# Substitutions in a minibinder against a TetR-type protein

The target was an HTH tetR-type domain-containing protein from Mycobacteriales, and its sequence here may cover just one domain.

Target: MSALPPNKHQEKSLRTRTLLLDAAIESLAEVGYAGASIADITARAGVTRGAQLHQFHTRGELFAQAIGHLTDRQREAMLRKAKAMPDGTSAGAVLVELVTATFSGKLGRAAVELYVGIANDAALRREMLRVQHELTVELLDRCAGLIDPAITGERLESTFWLTINLVRGATLDEMVGRDRVRRKQVLADWTALAEIALR

Starting minibinder, 80 residues: MSELVKSLSRYTERLVRELIRAKRKADEGGGDASKRYKTEREYAEILLARLERLYARETDPVDREVLRALIERVRAALRK

Structure prediction before any mutation:
Amino acid sequence: MSALPPNKHQEKSLRTRTLLLDAAIESLAEVGYAGASIADITARAGVTRGAQLHQFHTRGELFAQAIGHLTDRQREAMLRKAKAMPDGTSAGAVLVELVTATFSGKLGRAAVELYVGIANDAALRREMLRVQHELTVELLDRCAGLIDPAITGERLESTFWLTINLVRGATLDEMVGRDRVRRKQVLADWTALAEIALR
Amino acid sequence: MSELVKSLSRYTERLVRELIRAKRKADEGGGDASKRYKTEREYAEILLARLERLYARETDPVDREVLRALIERVRAALRK
Repeated sequence: MSALPPNKHQEKSLRTRTLLLDAAIESLAEVGYAGASIADITARAGVTRGAQLHQFHTRGELFAQAIGHLTDRQREAMLRKAKAMPDGTSAGAVLVELVTATFSGKLGRAAVELYVGIANDAALRREMLRVQHELTVELLDRCAGLIDPAITGERLESTFWLTINLVRGATLDEMVGRDRVRRKQVLADWTALAEIALR
Repeated sequence: MSELVKSLSRYTERLVRELIRAKRKADEGGGDASKRYKTEREYAEILLARLERLYARETDPVDREVLRALIERVRAALRK
């Protein structure tokens, strides 16, 4: 019985922290790094200013922890897509689907905004580069686990890095006033080309 | 041994190592470590299902025995 009050308090604090970090990701993706104020994030999280101040004292502290939180959400999106992947999904489709799930949409936009926003903070930039590189290497490994392993590692790696760059470019297009029909066609075209390259 | 089975062996070995490492970190405490362990278990389940489907269809005796061993290795790691 003595563990219940600490467990309840710990759960509430963790929930508040998670709400704030998720709100930071949402704010980054919707209004950009400059617009992602503590006030905006607190409002999106639906928590009181007192609760927010208990978790994070400064905007810098919040975004320092948002680096890891964003990466964790990207890992979760990657896993969710991997679990949903039908048996027999082609190698090109595996690459495009997993990379898109990880680096596109809200999470992809938030990553771009965070990178640009912290570019002048050497410590935060270094940490972001480190965790995002680890995520990318992990993504390549997870793709390899879902694709026919007779496909050589060199061919897979080359096609994977091309896919990463394509999806990043498509994310930038989306952010600057995009053509969603064209984006869908570009991804479909690359899926077919990647399939050929992986033969 | 086929190239498919060779690659699955390498991937399985790496995944099992990461699963064991993640469990050890989770046992040492920390909510992030527990989340990582749960994620690694999910990927192990995905791999196990794939290995079982391949085993059911494989007719080459050498490849079948390797697949069986990989299945048991993943199952043993998941029991921890």

All the structures and binding effects described here were computed, and none was measured.

The site lay mainly along two helical stretches of the target and the loops following them. One ran from D72 past L79, A82 and K83 to the loop holding D87, and the other from E138 past D141, R142, G145 and L146 to the loop holding P149.

In the starting binder, helix 1 laid L4 and S7 against target P149, and Y11 and R14 against target D141. Helix 2 set Y43 and I46 on the patch around target L79 and A82, flanked by charged side chains. Each mutant was made from the best design so far, the incumbent, and compared with it.

## L to Y at position 4

In terms of predicted binding, L to Y at position 4 made the binder superior to the starting design. The tyrosine, near the beginning of helix 1, rested on target P149 as the leucine had, and binder L8 and R50 now reached that proline too. The benefit may have come from a snugger fit around the loop. Y4 was carried forward.

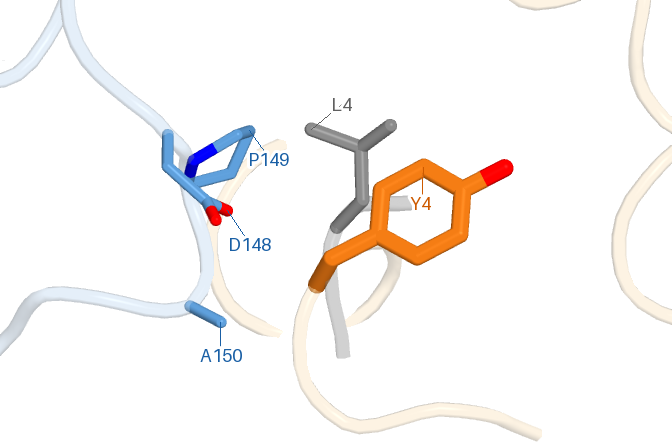
L to Y at position 4 beside target D148, P149 and A150, with the old side chain gray, the new one orange and target residues blue. Only one of the repeated predictions is pictured each time, with dashes for its possible hydrogen bonds; the text counts only contacts that most of the models share.

## I to T at position 46

For I to T at position 46, the computed verdict was a large loss. The isoleucine, on helix 2, had lain against target A82 and K83, and the mutant could not be placed reliably on the target. Threonine is smaller and more polar, so it probably covered this nonpolar surface poorly. I46 stayed.

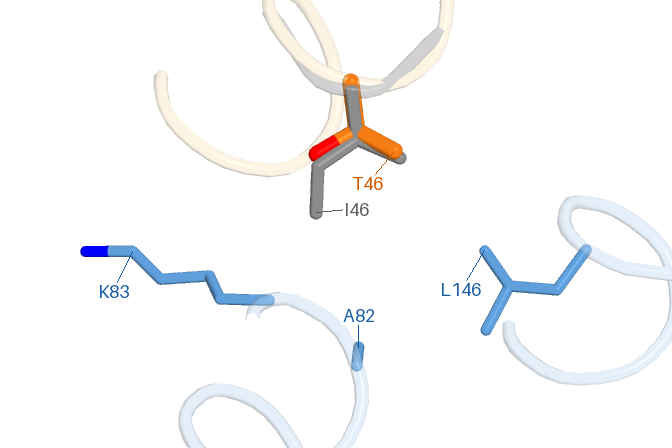
I to T at position 46, laid onto the incumbent's pose near target A82, K83 and L146.

## R to H at position 14 and L to E at position 15

Binding was modelled for R to H at position 14 with L to E at position 15, and the result was a large loss. On helix 1, R14 had formed a salt bridge with target D141, while L15 only grazed target R142. No dependable pose emerged. A shorter, mostly neutral histidine would struggle to keep that bridge, and glutamate added negative charge near an acidic surface, but their effects could not be separated. Both were dropped.

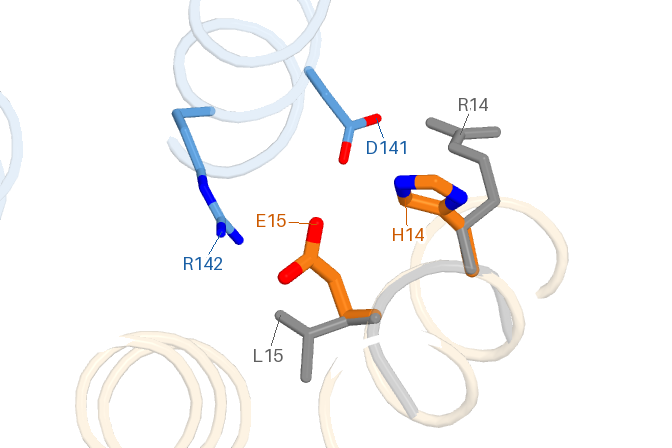
R to H at position 14 and L to E at position 15, laid onto the incumbent's pose near target D141 and R142.

## Y to Q at position 43

Set against the incumbent, Y to Q at position 43 was far inferior in predicted binding. The ring, on helix 2, had bridged both halves of the site, touching target L79, A82 and R142. Glutamine offers hydrogen bonds but no broad, flat face, which may be why the mutant found no convincing placement. The incumbent stood.

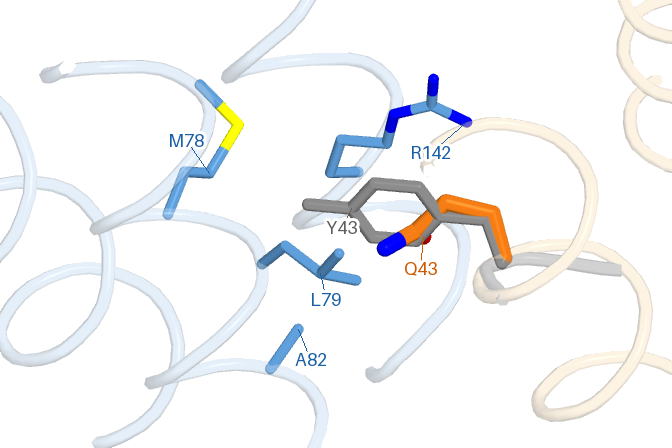
Y to Q at position 43, laid onto the incumbent's pose near target M78, L79, A82 and R142.

## R to L at position 50 and R to Y at position 53

With R to L at position 50 and R to Y at position 53, predicted binding went down sharply. On helix 2, R50 had hydrogen-bonded to the backbone of target G145 and I147 and leaned on L146 and P149. Binder R53 had paired with target D87. Leucine cannot make those side-chain hydrogen bonds and tyrosine lacks the charge, so either could have left the pose as uncertain as it was. Both arginines stayed.

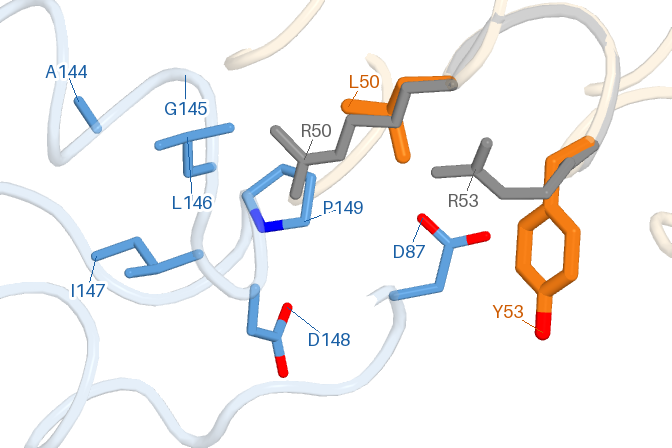
R to L at position 50 and R to Y at position 53, laid onto the incumbent's pose near target D87 and A144 through P149.

## Y to E at position 11 and E to P at position 40

Given Y to E at position 11 and E to P at position 40, the binder was expected to bind much worse. Binder Y11 had covered target D141 and G145, and binder E40 had formed a salt bridge with target R142. The mutant gave no trustworthy complex. A carboxylate facing target D141 and a proline within helix 2 were both plausible causes, and neither was kept.

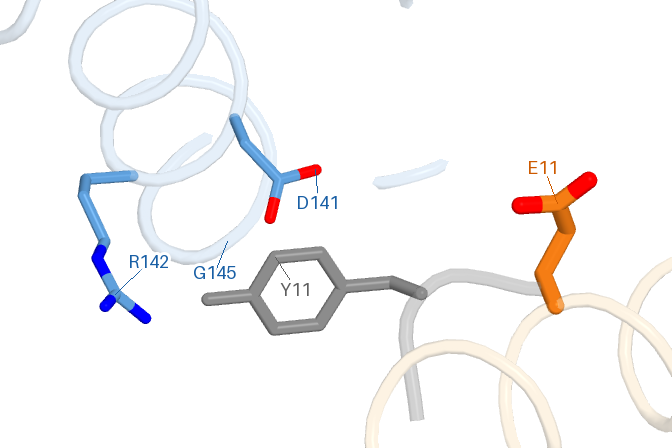
Y to E at position 11, laid onto the incumbent's pose near target D141, R142 and G145.

## E to Y at position 40

In terms of modelled binding, E to Y at position 40 left the binder far inferior to the incumbent. The glutamate had paired with target R142, though it also sat near the like charge of target E138. With no reliable pose, the cause remained open: a bulky ring may have fitted badly where a slimmer polar group could engage the arginine. The substitution was discarded.

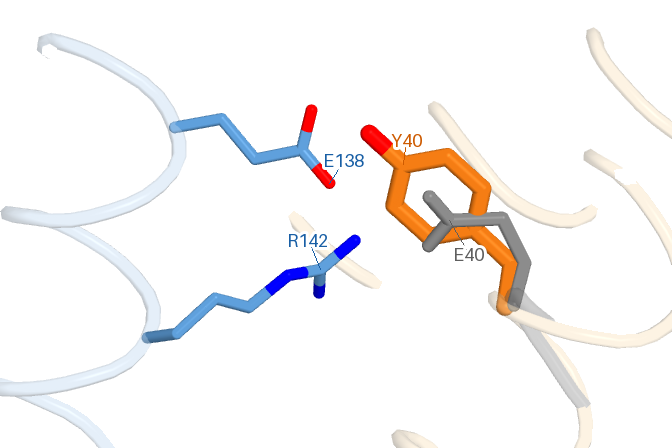
E to Y at position 40, laid onto the incumbent's pose near target E138 and R142.

## T to Y at position 39

For T to Y at position 39, the computed verdict was a gain. The threonine on helix 2 had only brushed target L79. Tyrosine reached across target R75, L79 and E138 and hydrogen-bonded to E138. Nearby, binder K35 lost a salt bridge to target E76 but escaped the like charge of target R73, and binder R36 no longer rested on target R75. Filling this underused space probably accounted for the gain, and Y39 joined Y4 in the incumbent.

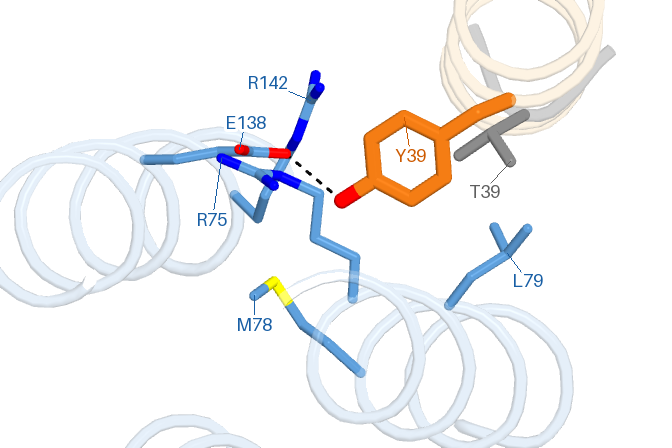
T to Y at position 39 with target R75, M78, L79, E138 and R142.

## Y to T at position 43

Binding was modelled for Y to T at position 43, and the result was a large loss against the new incumbent. The tyrosine had contacted target L79, A82 and R142 and hydrogen-bonded to the L79 backbone. Threonine, like glutamine before it, gave no credible pose, suggesting that this position needed a large ring. It was rejected.

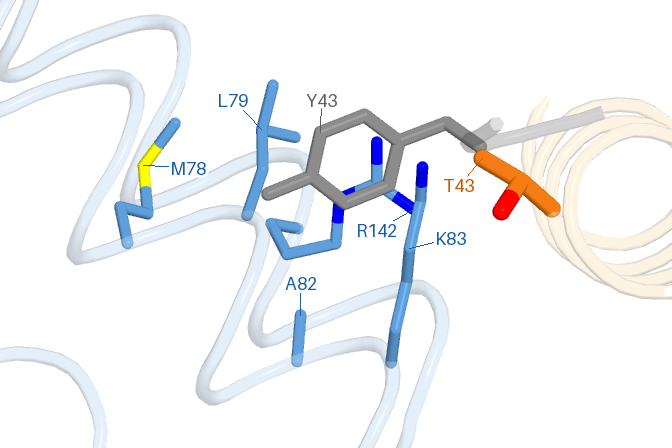
Y to T at position 43 with target M78, L79, A82, K83 and R142.

## Y to F at position 11 and R to E at position 36

Set against the incumbent, Y to F at position 11 with R to E at position 36 was far inferior in predicted binding. Binder Y11 had lain on target D141 and G145. Binder R36, on helix 2, had bridged to target E138 while close to target R75 and R142. The mutant's placement was unresolved, and the missing hydroxyl, the reversed charge or both could have been responsible. Neither was retained.

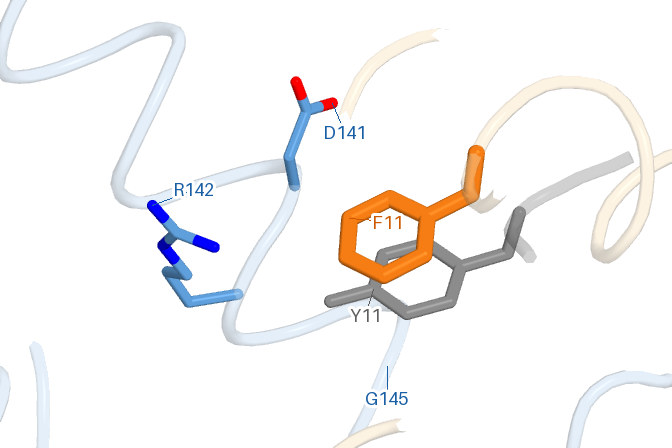
Y to F at position 11 with target D141, R142 and G145.

## K to R at position 35

With K to R at position 35, predicted binding went down steeply. This helix 2 position kept its salt bridge to target D72, but binder Y39 gave up target L79 and its hydrogen bond to E138, turning to target E76. Binder R36 also moved clear of target R142. The disturbance of Y39 may have mattered, though the contacts did not readily explain so large a loss. K35 stayed.

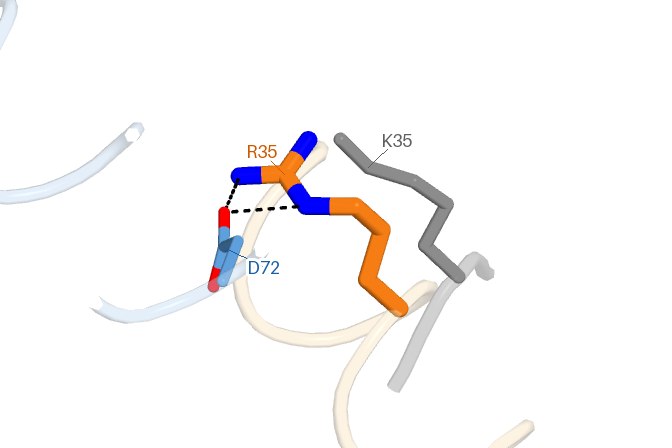
K to R at position 35 with target D72.

## R to L at position 36

Given R to L at position 36, the binder was expected to bind about equally well. Leucine made no lasting contact with the target, losing the attraction to target E138 along with the repulsion from target R75 and R142. Those effects may have roughly cancelled. The incumbent kept R36.

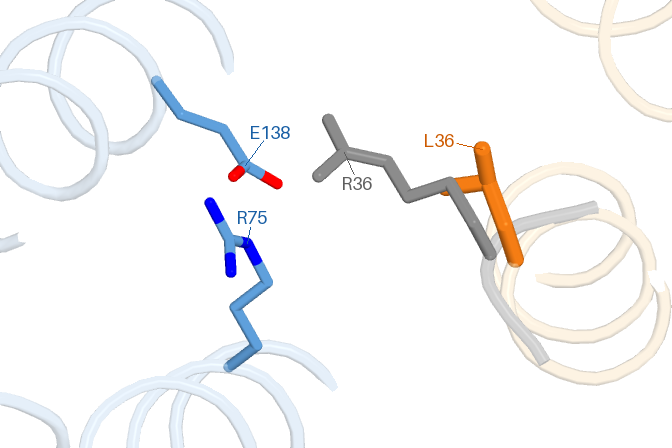
R to L at position 36 with target R75 and E138.

## Y to T at position 39 and E to Q at position 40

In terms of predicted binding, Y to T at position 39 with E to Q at position 40 made the binder far inferior. The restored threonine again only skimmed target L79, while glutamine replaced the salt bridge to target R142 with a hydrogen bond. Binder E18 also came near the like charge of target D141. Given the earlier gain from Y39, losing its ring was the likelier cause, although this pair did not isolate it. The incumbent stood.

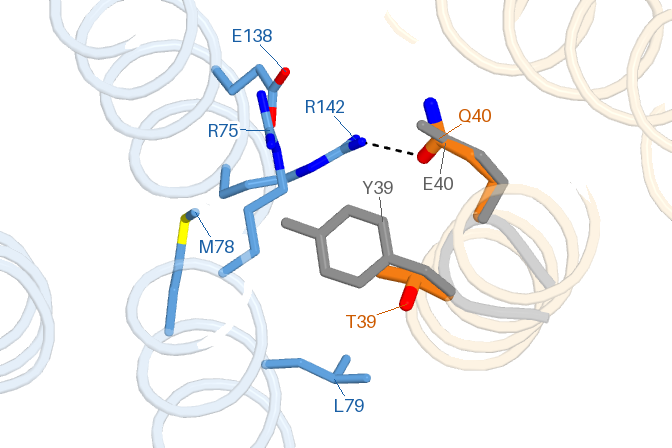
Y to T at position 39 and E to Q at position 40 with target R75, M78, L79, E138 and R142.

## E to Q at position 40 and Y to W at position 43

For E to Q at position 40 with Y to W at position 43, the computed verdict was a large gain. Glutamine hydrogen-bonded to target R142 without putting a negative charge beside target E138. Tryptophan kept target L79 and R142, gave up A82 and the backbone hydrogen bond, and extended to G145 and L146.

The binder also shifted on the target. Its Y11 now hydrogen-bonded to the side chain and backbone of target D141, its Y4 reached target D148, and its R36 left target R75, E138 and R142. The larger ring plausibly filled the space between the target helices better while the amide eased repulsion, but neither could be credited alone. Both were carried forward.

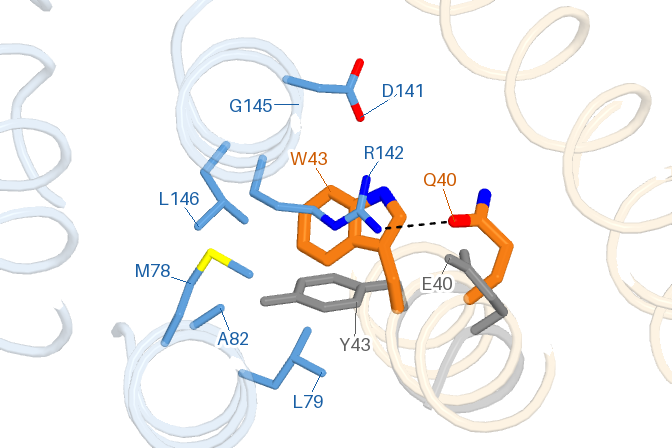
E to Q at position 40 and Y to W at position 43 with target L79, A82, D141, R142, G145 and L146.

## R to E at position 21 and E to R at position 28

Binding was modelled for R to E at position 21 with E to R at position 28, and the result was near parity with the incumbent. Neither helix 1 position engaged the target consistently before or after, which probably explained the tolerance. Binder R36 drew near target R75 again. The pair was not adopted.

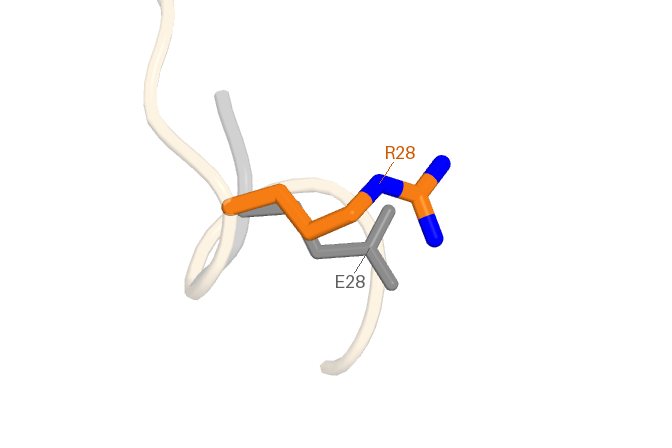
E to R at position 28, with no target residue close enough to be drawn.

## D to E at position 32 and K to R at position 35

Set against the incumbent, D to E at position 32 with K to R at position 35 was essentially indistinguishable in predicted binding. On helix 2, D32 had lacked a steady partner. The longer glutamate reached target R130 but also approached target E134, perhaps an even trade. Binder R35 kept the bridge to target D72, binder R36 regained one to target E138, and binder Y4 lost target D148. The earlier penalty for R35 thus seemed to depend on its surroundings. Neither substitution was kept.

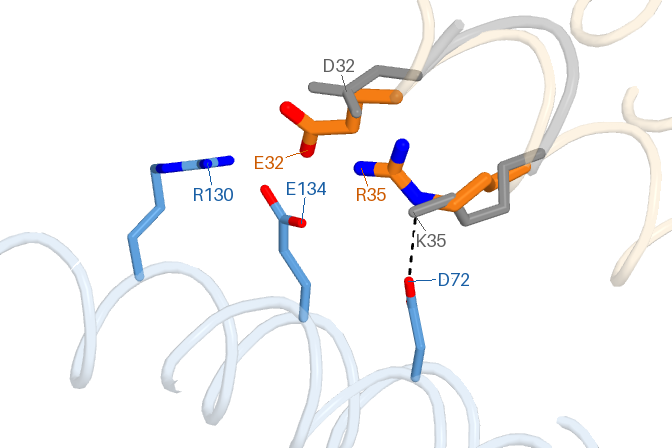
D to E at position 32 and K to R at position 35 with target D72, R130 and E134.

## Y to K at position 4

With Y to K at position 4, predicted binding stayed about where it was. Lysine still lay against target P149, though it lost the tyrosine's contact with target D148. Its long aliphatic stem was apparently enough in this pose, so a ring did not seem essential. Y4 remained.

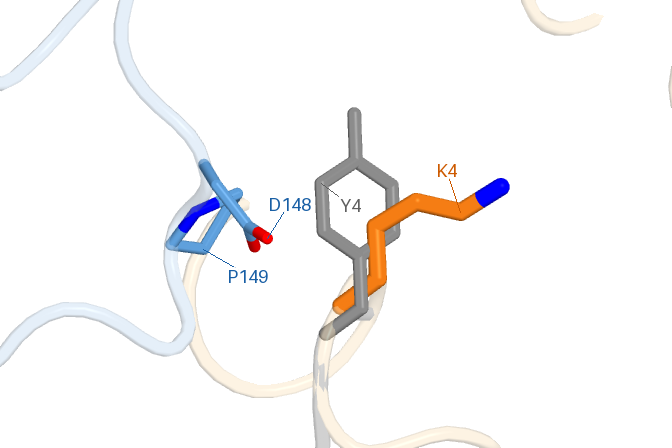
Y to K at position 4 with target D148 and P149.

## The final design

The best design combined L to Y at position 4, T to Y at position 39, E to Q at position 40 and Y to W at position 43. It was predicted to bind far better than the start, and its interface was modelled with confidence.

Final sequence: MSEYVKSLSRYTERLVRELIRAKRKADEGGGDASKRYKYQREWAEILLARLERLYARETDPVDREVLRALIERVRAALRK

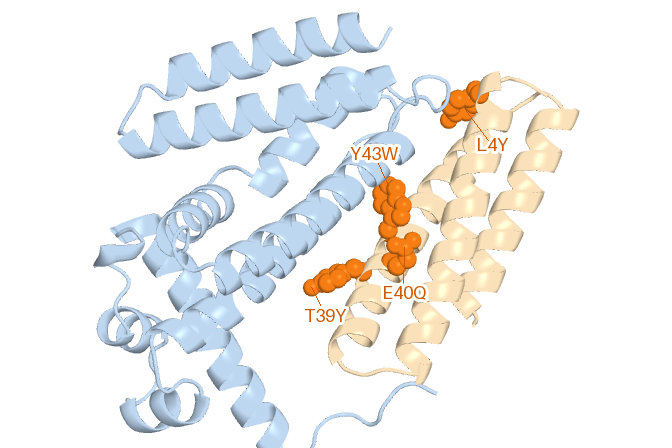
The whole final complex, with the target pale blue, the binder pale orange and the side chains that differ from the start as orange spheres.

## What this target wanted from a binder

The predictions favored a core of large side chains on binder helix 2, gathered around target L79. That meant tyrosine at 39, lying along target D72, R75, E76 and L79, an aromatic ring at 43, and hydrophobic isoleucine at 46 against target A82 and K83. The best combination paired tryptophan at 43, reaching target G145 and L146, with neutral glutamine at 40 to engage target R142.

Around that core, the favored designs kept binder Y11 and R14 on target D141, and binder R50 and R53, which both ended up paired with target D87. These were changed only in pairs, so their individual importance remained uncertain. Position 4 accepted tyrosine or lysine against target P149, while charge reversals at 21 and 28 together, or leucine at 36, made little difference.

The predictions disfavored smaller polar residues at 43 and 46, threonine at 39 and tyrosine at 40, and proline within helix 2 was suspect. Even lysine to arginine at 35 was costly in one setting and tolerated in another, so a conservative substitution still had to be judged alongside its neighbors.